# Nanobody mutations against a Streptomycetaceae carrier domain-containing protein

Target sequence (possibly one domain of the full protein): MSPVQSILRSALTAKFEVPGSAIVPEASLESLGLDSLSLAELALILQEELGVKVEEHETAGSTTVGELSRVLLAKCATATAGAQ

Starting nanobody (VHH): EVQLVESGGGLVQPGGSLRLSCAASGFTISDYVMAWFRQAPGKEREGVSGIVVSSGRAYYADSVKGRFTISSDNAKNTVYLQMNSLRPEDTAVYYCARIDFTLSSDGNDTPYYYWGKGTLVTVSS

Predicted complex (target, then binder):
């Protein structure tokens, strides 16, 4: 399991109590029960855990789990590990 | 069969430009993250640029921001890297990559990396 997949799944299941069976690529974040505050918290958690900037529009309620995963993968692929 | 074929590499003087192409076959690029990586002699392979093809969102390593532009032509199933203001430190083999993974309800996620064979870019006087 890649760090992106592991961190995203863990955040959704542990922090936001999303059932693991509901976490599929086509599911929108709002369909998983995340409201505007939860979406903002998710962006902060992902930014902290992955070390990449996560912008508010990247975790919009209409964003699917699959699309968010692809955004995070692209950001991580181009991030330099220079800060640590 | 999935194939990524890079082209457009060559020898160029500092300050010059090159455009790399990555022709994809065996899959539709619009469903994936497509990316360019590079590897200079004696260094680790590093990410240069990535694009979420479905949305067109592009990302860049700090070292190339403002100089390189990633784009796609979905009708040709091809990804491009326009490289401007080239420097000697940009000398490397450039690889096209497909990056994707599957999220499953049982938690068994399987990330994919599919690599082309690379195209050499040499920036030298």
């Amino acid at each position: 399991m890649s760090p992106v997949q592991s961190i995203l799944r863990s955040a959704l299941t542990a922090k936001f109590e999303v059932p693991g069976s509901a976490i599929v690529p086509e599911a929108s974040l709002e369909s998983l029960g995340l409201d505007s505050l939860s979406l903002a918290e998710l962006a902060l958690i992902l930014q902290e855990e992955l070390g990449v900037k996560v912008e508010e529009h990247e975790t919009a309620g209409s964003t699917t789990v699959g699309e968010l995963s692809r955004v995070l993968l692209a950001k991580c692929a181009t991030a330099t590990a220079g800060a640590q | 069969e999935v194939q990524l074929v890079e082209s457009g590499g060559g020898l160029v003087q500092p300050g010059g430009s090159l455009r790399l192409s990555c022709a994809a076959s065996g899959f539709t690029i619009s469903d994936y993250v497509m990316a360019w990586f590079r590897q200079a002699p004696g260094k680790e392979r590093e990410g240069v640029s990535g694009i979420v093809v479905s949305s067109g969102r592009a990302y860049y390593a700090d070292s190339v921001k403002g100089r390189f532009t990633i784009s796609s032509d979905n009708a040709k199933n091809t990804v491009y890297l326009q490289m401007n203001s080239l420097r000697p430190e940009d000398t490397a083999v450039y690889y096209c990559a497909r990056i994707d993974f599957t999220l499953s309800s049982d938690g068994n996620d399987t990330p994919y990396y599919y690599w082309g064979k690379g195209t050499l870019v040499t920036v030298s006087s």

The site was mostly helical, spanning target Gln5 to Arg9, His57, Glu58 and much of Val65 to Thr78, with Ser2, Ile23 and Pro25 in loops. The nanobody's CDR1 and CDR2 lay against the stretch from target Arg70 to Lys75, while CDR3 covered target Gln5, Arg9, Val65 and Leu73.

All structures and binding outcomes here were computed, and none was measured. Each round mutated the current lead, initially the starting nanobody, and was judged against it. Numbering is sequential along each chain and follows no antibody scheme.

## Round 1: T102S and L103F

T102S and L103F, both in CDR3, were predicted to improve binding. Leu103 had rested on target Gln5, Pro25 and Val65. Phe103 gave up Pro25 but added target Arg9, Ile23 and Ser69, while residue 102 only grazed target Gln5 before and after. The larger ring probably filled this partly hydrophobic patch better, although the mutations were not tested separately. Both were carried forward.

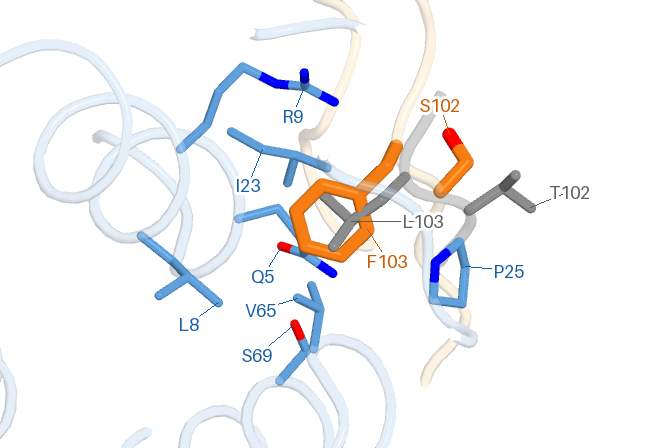
L103F and T102S, with old side chains in gray, new ones in orange and target residues, including Gln5, Arg9, Ile23 and Val65, in blue. The close-ups each come from a single predicted structure, whose polar contacts are dashed; the text goes by what most predictions agree on, which may be fewer bonds.

## Round 2: I99Y and D109T

With I99Y and D109T in CDR3, predicted affinity decreased sharply, and the variant could not be placed reliably on the target. Ile99 had packed against target Leu73, and Asp109 had formed a salt bridge with target Arg9. Tyrosine may have been too bulky, and threonine cannot supply the negative charge. Neither was kept.

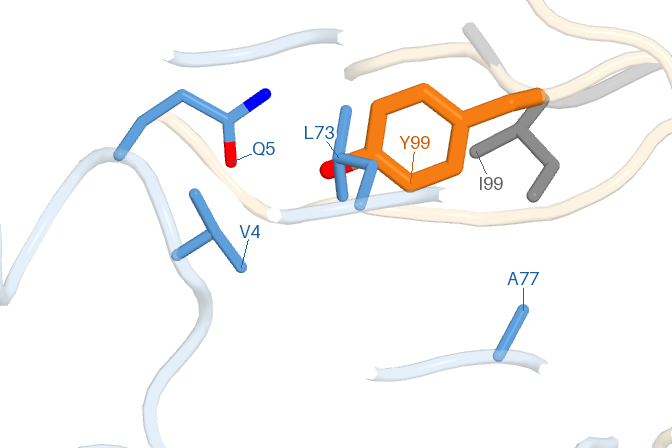
I99Y laid onto the earlier design's pose, near target Gln5, Leu73 and Ala77.

## Round 3: Y59K and F103N

Pairing Y59K in CDR2 with F103N was predicted to impair binding severely, leaving no dependable binding mode. Tyr59 had hydrogen-bonded to target Glu58 and lain against target Ala74 and Lys75. Lysine could have been repelled by Lys75, while the small, polar Asn103 seemed a poor match for target Ile23 and Val65. The lead was unchanged.

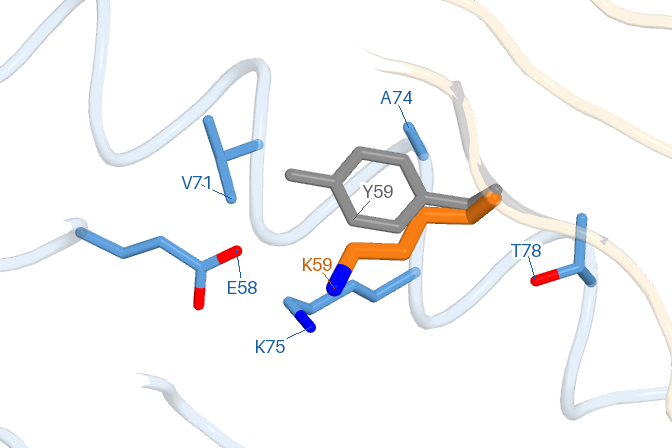
Y59K laid onto the earlier design's pose, near target Glu58, Ala74 and Lys75.

## Round 4: D109N and Y113F

The CDR3 mutations D109N and Y113F caused a large decrease in predicted affinity, with no trustworthy complex, and were discarded. Asparagine preserved the size of Asp109 but removed the charge that paired with target Arg9. Residue 113, which had touched target Ala83, lost only a hydroxyl. Together with round 2, this implicated the salt bridge without isolating it.

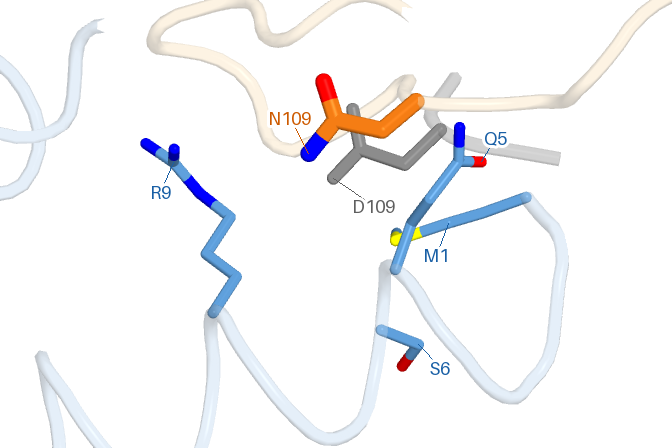
D109N with target Gln5, Ser6 and Arg9.

## Round 5: G50L and F103Y

G50L in CDR2, combined with F103Y, was predicted to impair binding greatly and was rejected. The variant's position was too uncertain to assign contacts. Gly50 had just brushed target Thr78 and may have had no room for leucine, while Tyr103 added a hydroxyl to a ring that had sat against target Ile23 and Val65.

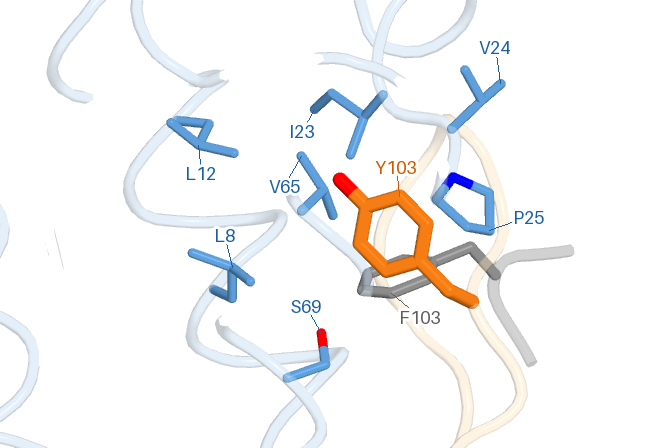
F103Y laid onto the earlier design's pose, near target Leu8, Ile23, Val65 and Ser69.

## Round 6: T110G

Predicted affinity increased with T110G in CDR3. Thr110 had made no consistent contact, and Gly110 only skimmed target Met1 and Ser2, although the neighboring nanobody Pro111 regained packing against target Ser2. These small changes did not clearly explain the gain. Gly110 entered the current lead.

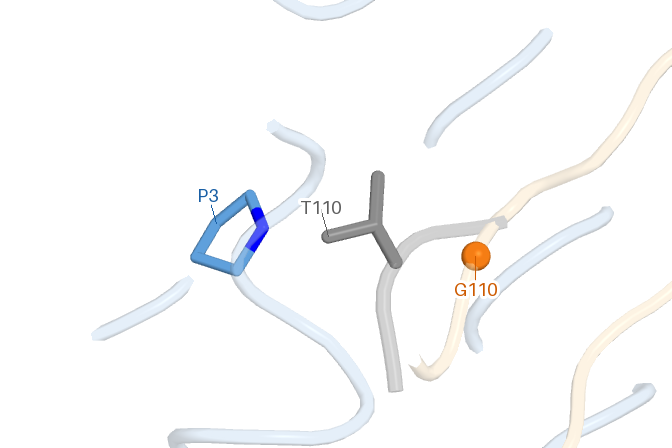
T110G with target Pro3.

## Round 7: G50S and P111E

G50S and P111E together were predicted to improve binding. Ser50 packed on target Ala74 and hydrogen-bonded to its backbone, which glycine had not done. Glu111 retained proline's packing on target Ser2 and Leu73 and added a hydrogen bond to Ser2.

Elsewhere, nanobody Arg57 formed a salt bridge with target Glu58, Tyr59 lost its hydrogen bond to that residue, and Asp109 gained packing on target Arg9. The new polar contacts plausibly contributed, but neither mutation could be credited alone. Both were carried forward.

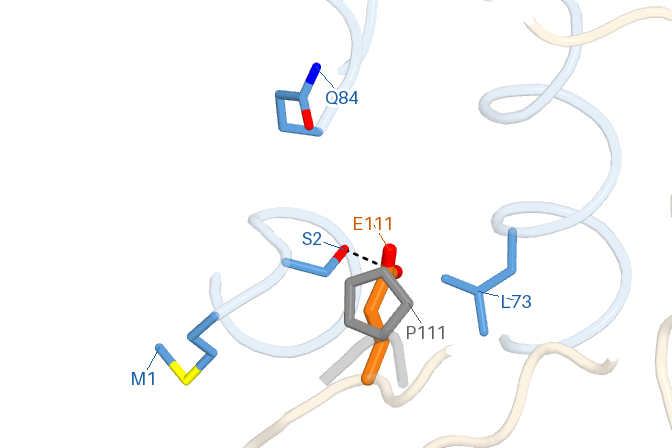
P111E with target Met1, Ser2 and Leu73.

## Round 8: S104D

S104D in CDR3 left predicted affinity essentially unchanged and was not adopted. Ser104 had made a backbone hydrogen bond to target Arg9, whereas Asp104 was only marginally in contact with it. The added negative charge formed no salt bridge, and the hydrogen bond appeared dispensable.

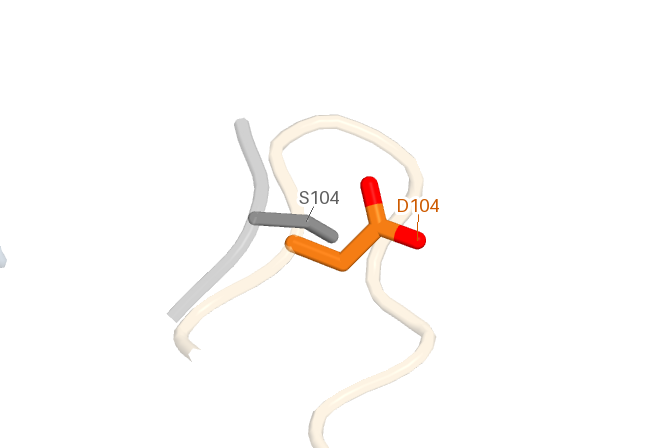
S104D, with no target residue close enough to be drawn.

## Round 9: S104D and Y112K

Combining S104D with Y112K made no appreciable difference to predicted binding. Asp104 again only grazed target Arg9, and CDR3 residue 112 had no lasting contact as tyrosine or lysine, which probably explained its tolerance. The current lead stood.

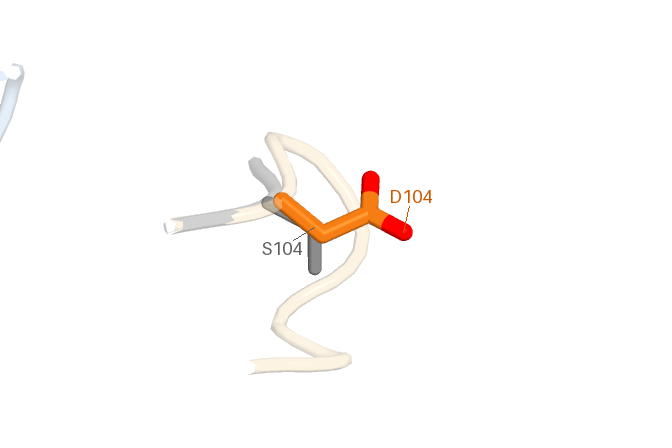
S104D, with no target residue within drawing range.

## Round 10: Y59F and G110N

Predicted affinity held steady with Y59F and G110N, and neither was kept. Phe59 lay on target Ala74 and Lys75 as tyrosine had, suggesting that the hydroxyl was unnecessary. Asn110, like glycine in the current lead, brushed target Gln5. Nanobody Arg57 came near the like-charged target Lys75, and Phe103 lost contact with target Leu8 and Arg9, without an evident net cost.

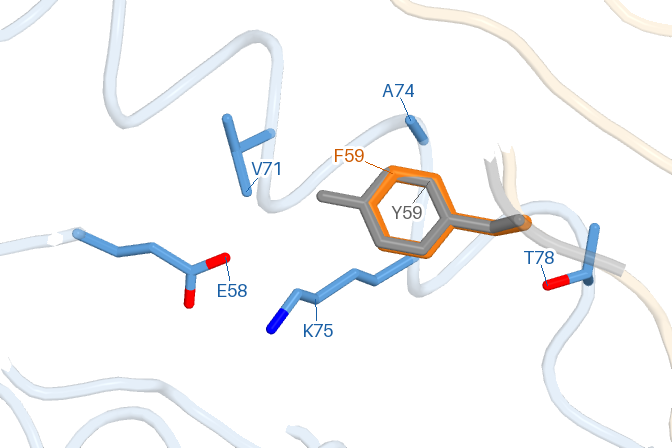
Y59F with target Glu58, Ala74 and Lys75.

## Round 11: Y59R and F103Y

Y59R with F103Y was predicted to impair binding. Arg59 preserved the packing on target Ala74 and Lys75 and gained a salt bridge to target Glu58, but placed a positive charge beside Lys75. Tyr103 hydrogen-bonded to target Ser69 and reached Pro25 while losing Leu8 and Arg9. Repulsion or altered ring packing may have outweighed the new polar contacts, and the pair was dropped.

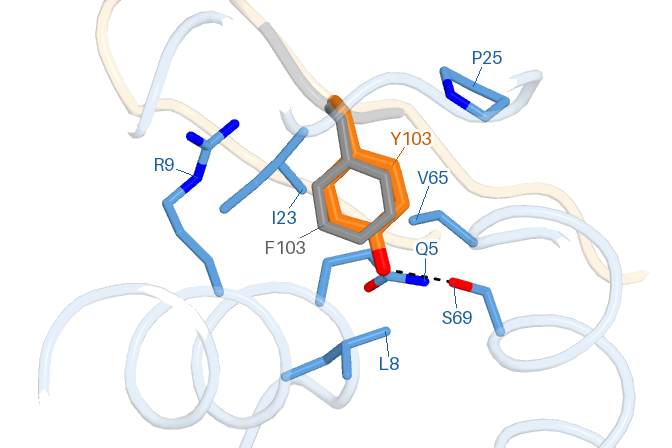
F103Y with target Leu8, Arg9, Pro25 and Ser69.

## Round 12: Y59H

Y59H alone had a neutral effect on predicted binding and was not retained. His59 covered target Ala74 and Lys75 just as Tyr59 had. A flat, largely uncharged ring appeared sufficient here.

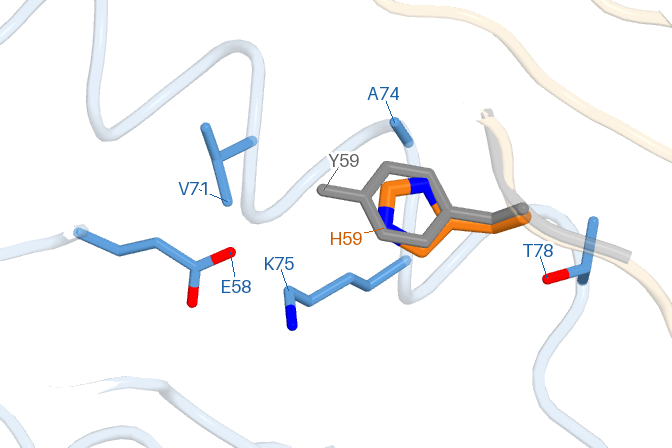
Y59H with target Glu58, Ala74 and Lys75.

## Round 13: R57F and F103W

With R57F in CDR2 and F103W, predicted affinity stayed about level. Phe57 exchanged the salt bridge to target Glu58 for packing on target His57 and Val71. Trp103 left target Leu8 and Arg9 for Val24 and Pro25 and hydrogen-bonded to the backbone of target Ile23.

Nanobody Tyr59 regained its bond to target Glu58, and Ser102 and Gly110 made backbone hydrogen bonds to target Gln5, but Phe101 and Asp109 lost some packing. Gains and losses may have cancelled, and the lead was unchanged.

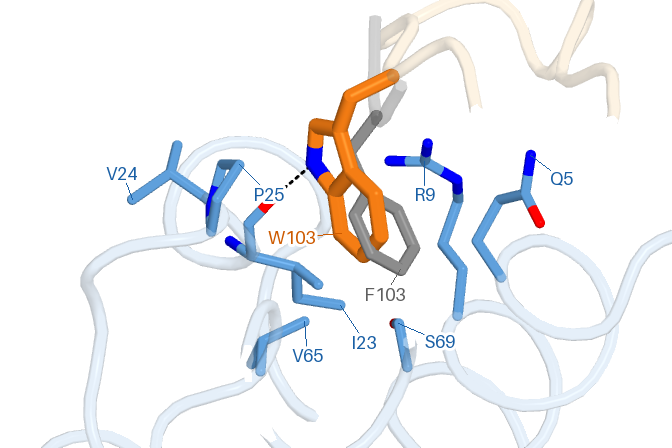
F103W with target Ile23, Val24, Pro25 and Val65.

## Round 14: S50Q and F103L

S50Q and F103L produced a steep decrease in predicted affinity, with no credible placement, and were rejected. Glutamine may have been too long for the space where Ser50 bonded to target Ala74. Leu103 removed the ring that had reached target Leu8, Arg9 and Ile23, but the starting design had accommodated leucine, so Gln50 was the stronger suspect.

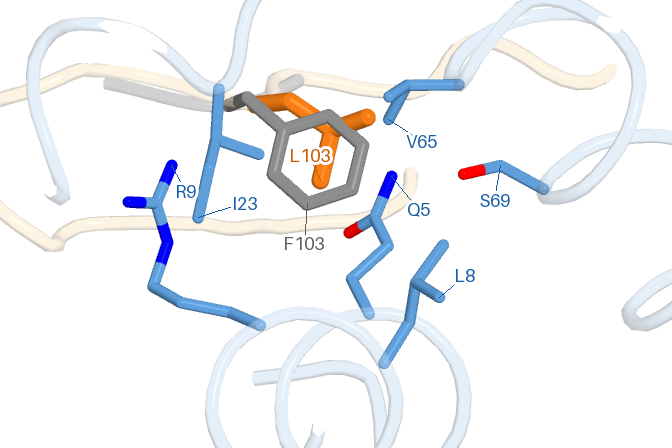
F103L with target Leu8, Arg9, Ile23 and Val65.

## Round 15: Y59F and G110S

Y59F with G110S was predicted neither to improve nor to impair binding, so the lead remained. Phe59 again preserved the packing on target Ala74 and Lys75, and nanobody Arg57 again approached Lys75. Ser110 touched target Gln5 as lightly as glycine had.

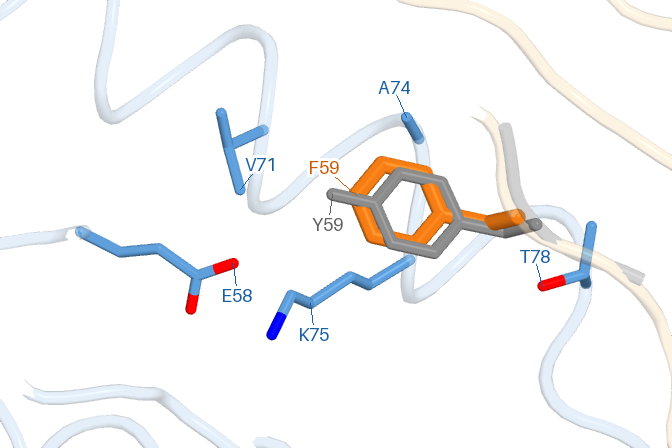
Y59F with target Val71, Ala74 and Lys75.

## Round 16: V52R and Y59R

Introducing V52R and Y59R into CDR2 decreased predicted affinity drastically, and no reliable complex emerged. Val52 had packed on target Arg70 and Val71, and Tyr59 on target Ala74 and Lys75. Both long, positive side chains would therefore have faced like charges, a likely source of repulsion. Neither was kept.

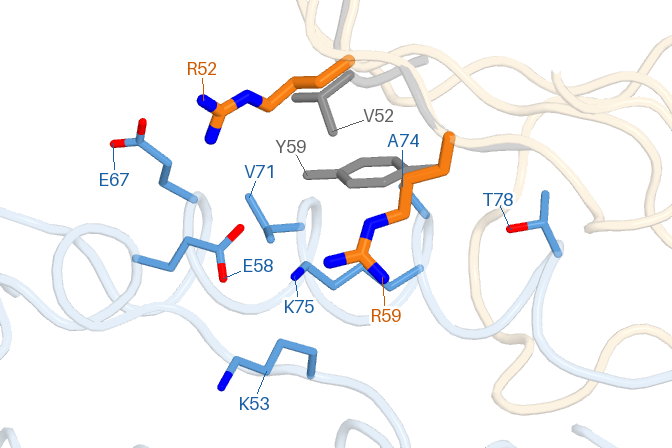
Y59R and V52R laid onto the earlier design's pose, near target Glu58, Val71, Ala74 and Lys75.

## Round 17: S50Q and F103S

S50Q paired with F103S was predicted to impair binding heavily and was discarded, its orientation on the target unresolved. As in round 14, glutamine may have crowded target Ala74. Serine was also presumably too small and polar to replace the Phe103 ring against target Leu8, Ile23 and Val65.

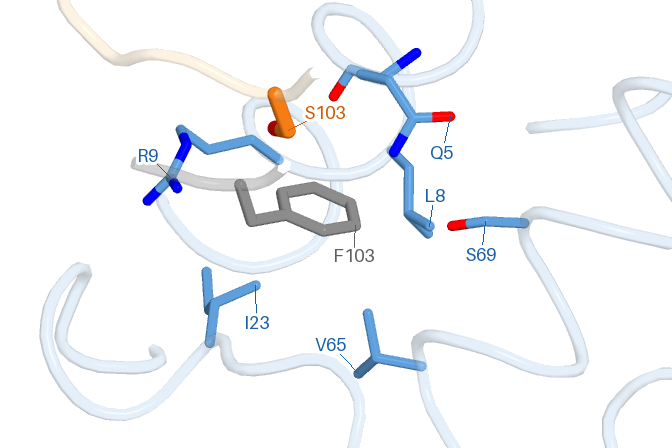
F103S laid onto the earlier design's pose, near target Leu8, Ile23 and Val65.

## Round 18: G110T

Restoring threonine through G110T left predicted affinity much the same and was not adopted. Thr110 skimmed target Ser2 as well as Gln5. At target Glu58, a hydrogen bond from nanobody Tyr59 replaced the Arg57 salt bridge, and Phe103 lost contact with target Leu8 and Arg9. The advantage of glycine in round 6 thus did not recur in this background.

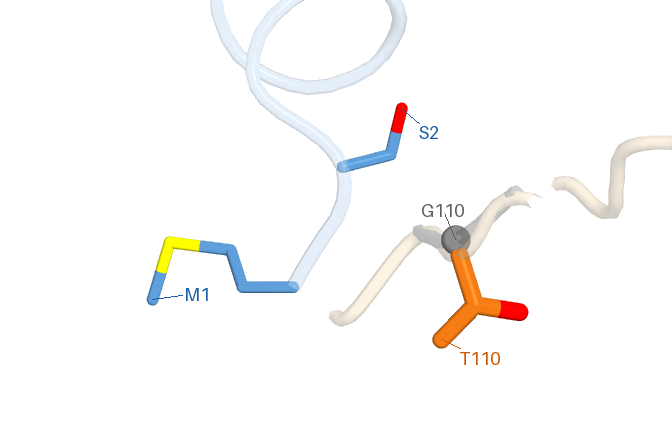
G110T with target Met1 and Ser2.

## The resulting design

The best design came from round 7 and carried G50S, T102S, L103F, T110G and P111E. Its predicted binding was far better than that of the starting nanobody, with moderate confidence in the modelled interface.

Final sequence: EVQLVESGGGLVQPGGSLRLSCAASGFTISDYVMAWFRQAPGKEREGVSSIVVSSGRAYYADSVKGRFTISSDNAKNTVYLQMNSLRPEDTAVYYCARIDFSFSSDGNDGEYYYWGKGTLVTVSS

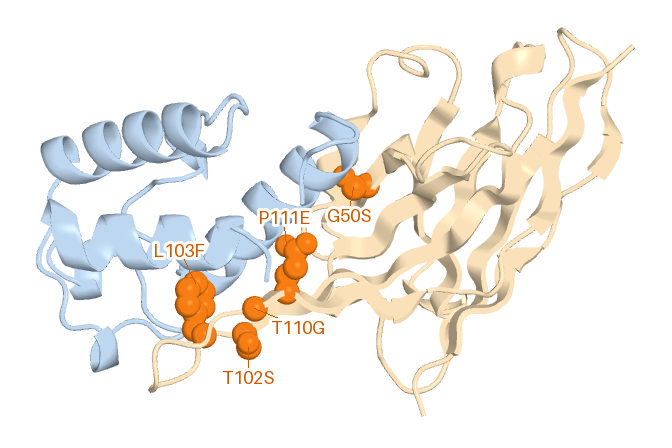
The whole final complex, with the target in pale blue, the nanobody in pale orange and side chains that differ from the start as orange spheres.

## What the predictions favor

In CDR3, the predictions favored a large hydrophobic ring at 103 against target Ile23 and Val65, with phenylalanine in the best design and tryptophan tolerated alongside R57F. They also favored retaining the negative Asp109 opposite target Arg9. Ile99 and Phe101 supplied nonpolar packing on target Leu73, and Glu111 combined packing with a hydrogen bond to target Ser2.

In CDR1 and CDR2, the favored arrangement had compact valines at 33 and 52 against target Arg70, a small serine at 50 bonding to the backbone of target Ala74, and a ring at 59 (tyrosine, phenylalanine or histidine) over target Ala74 and Lys75. The Arg57 salt bridge to target Glu58 appeared replaceable, and positions 104, 110 and 112 tolerated the substitutions tried in the final lead.

The predictions argued against bulky residues at 50 or 99, positive charge at 52 or 59, small polar residues at 103 and loss of the charge at 109. Each of these warnings came from paired mutations, so the contribution of any single position remains an inference.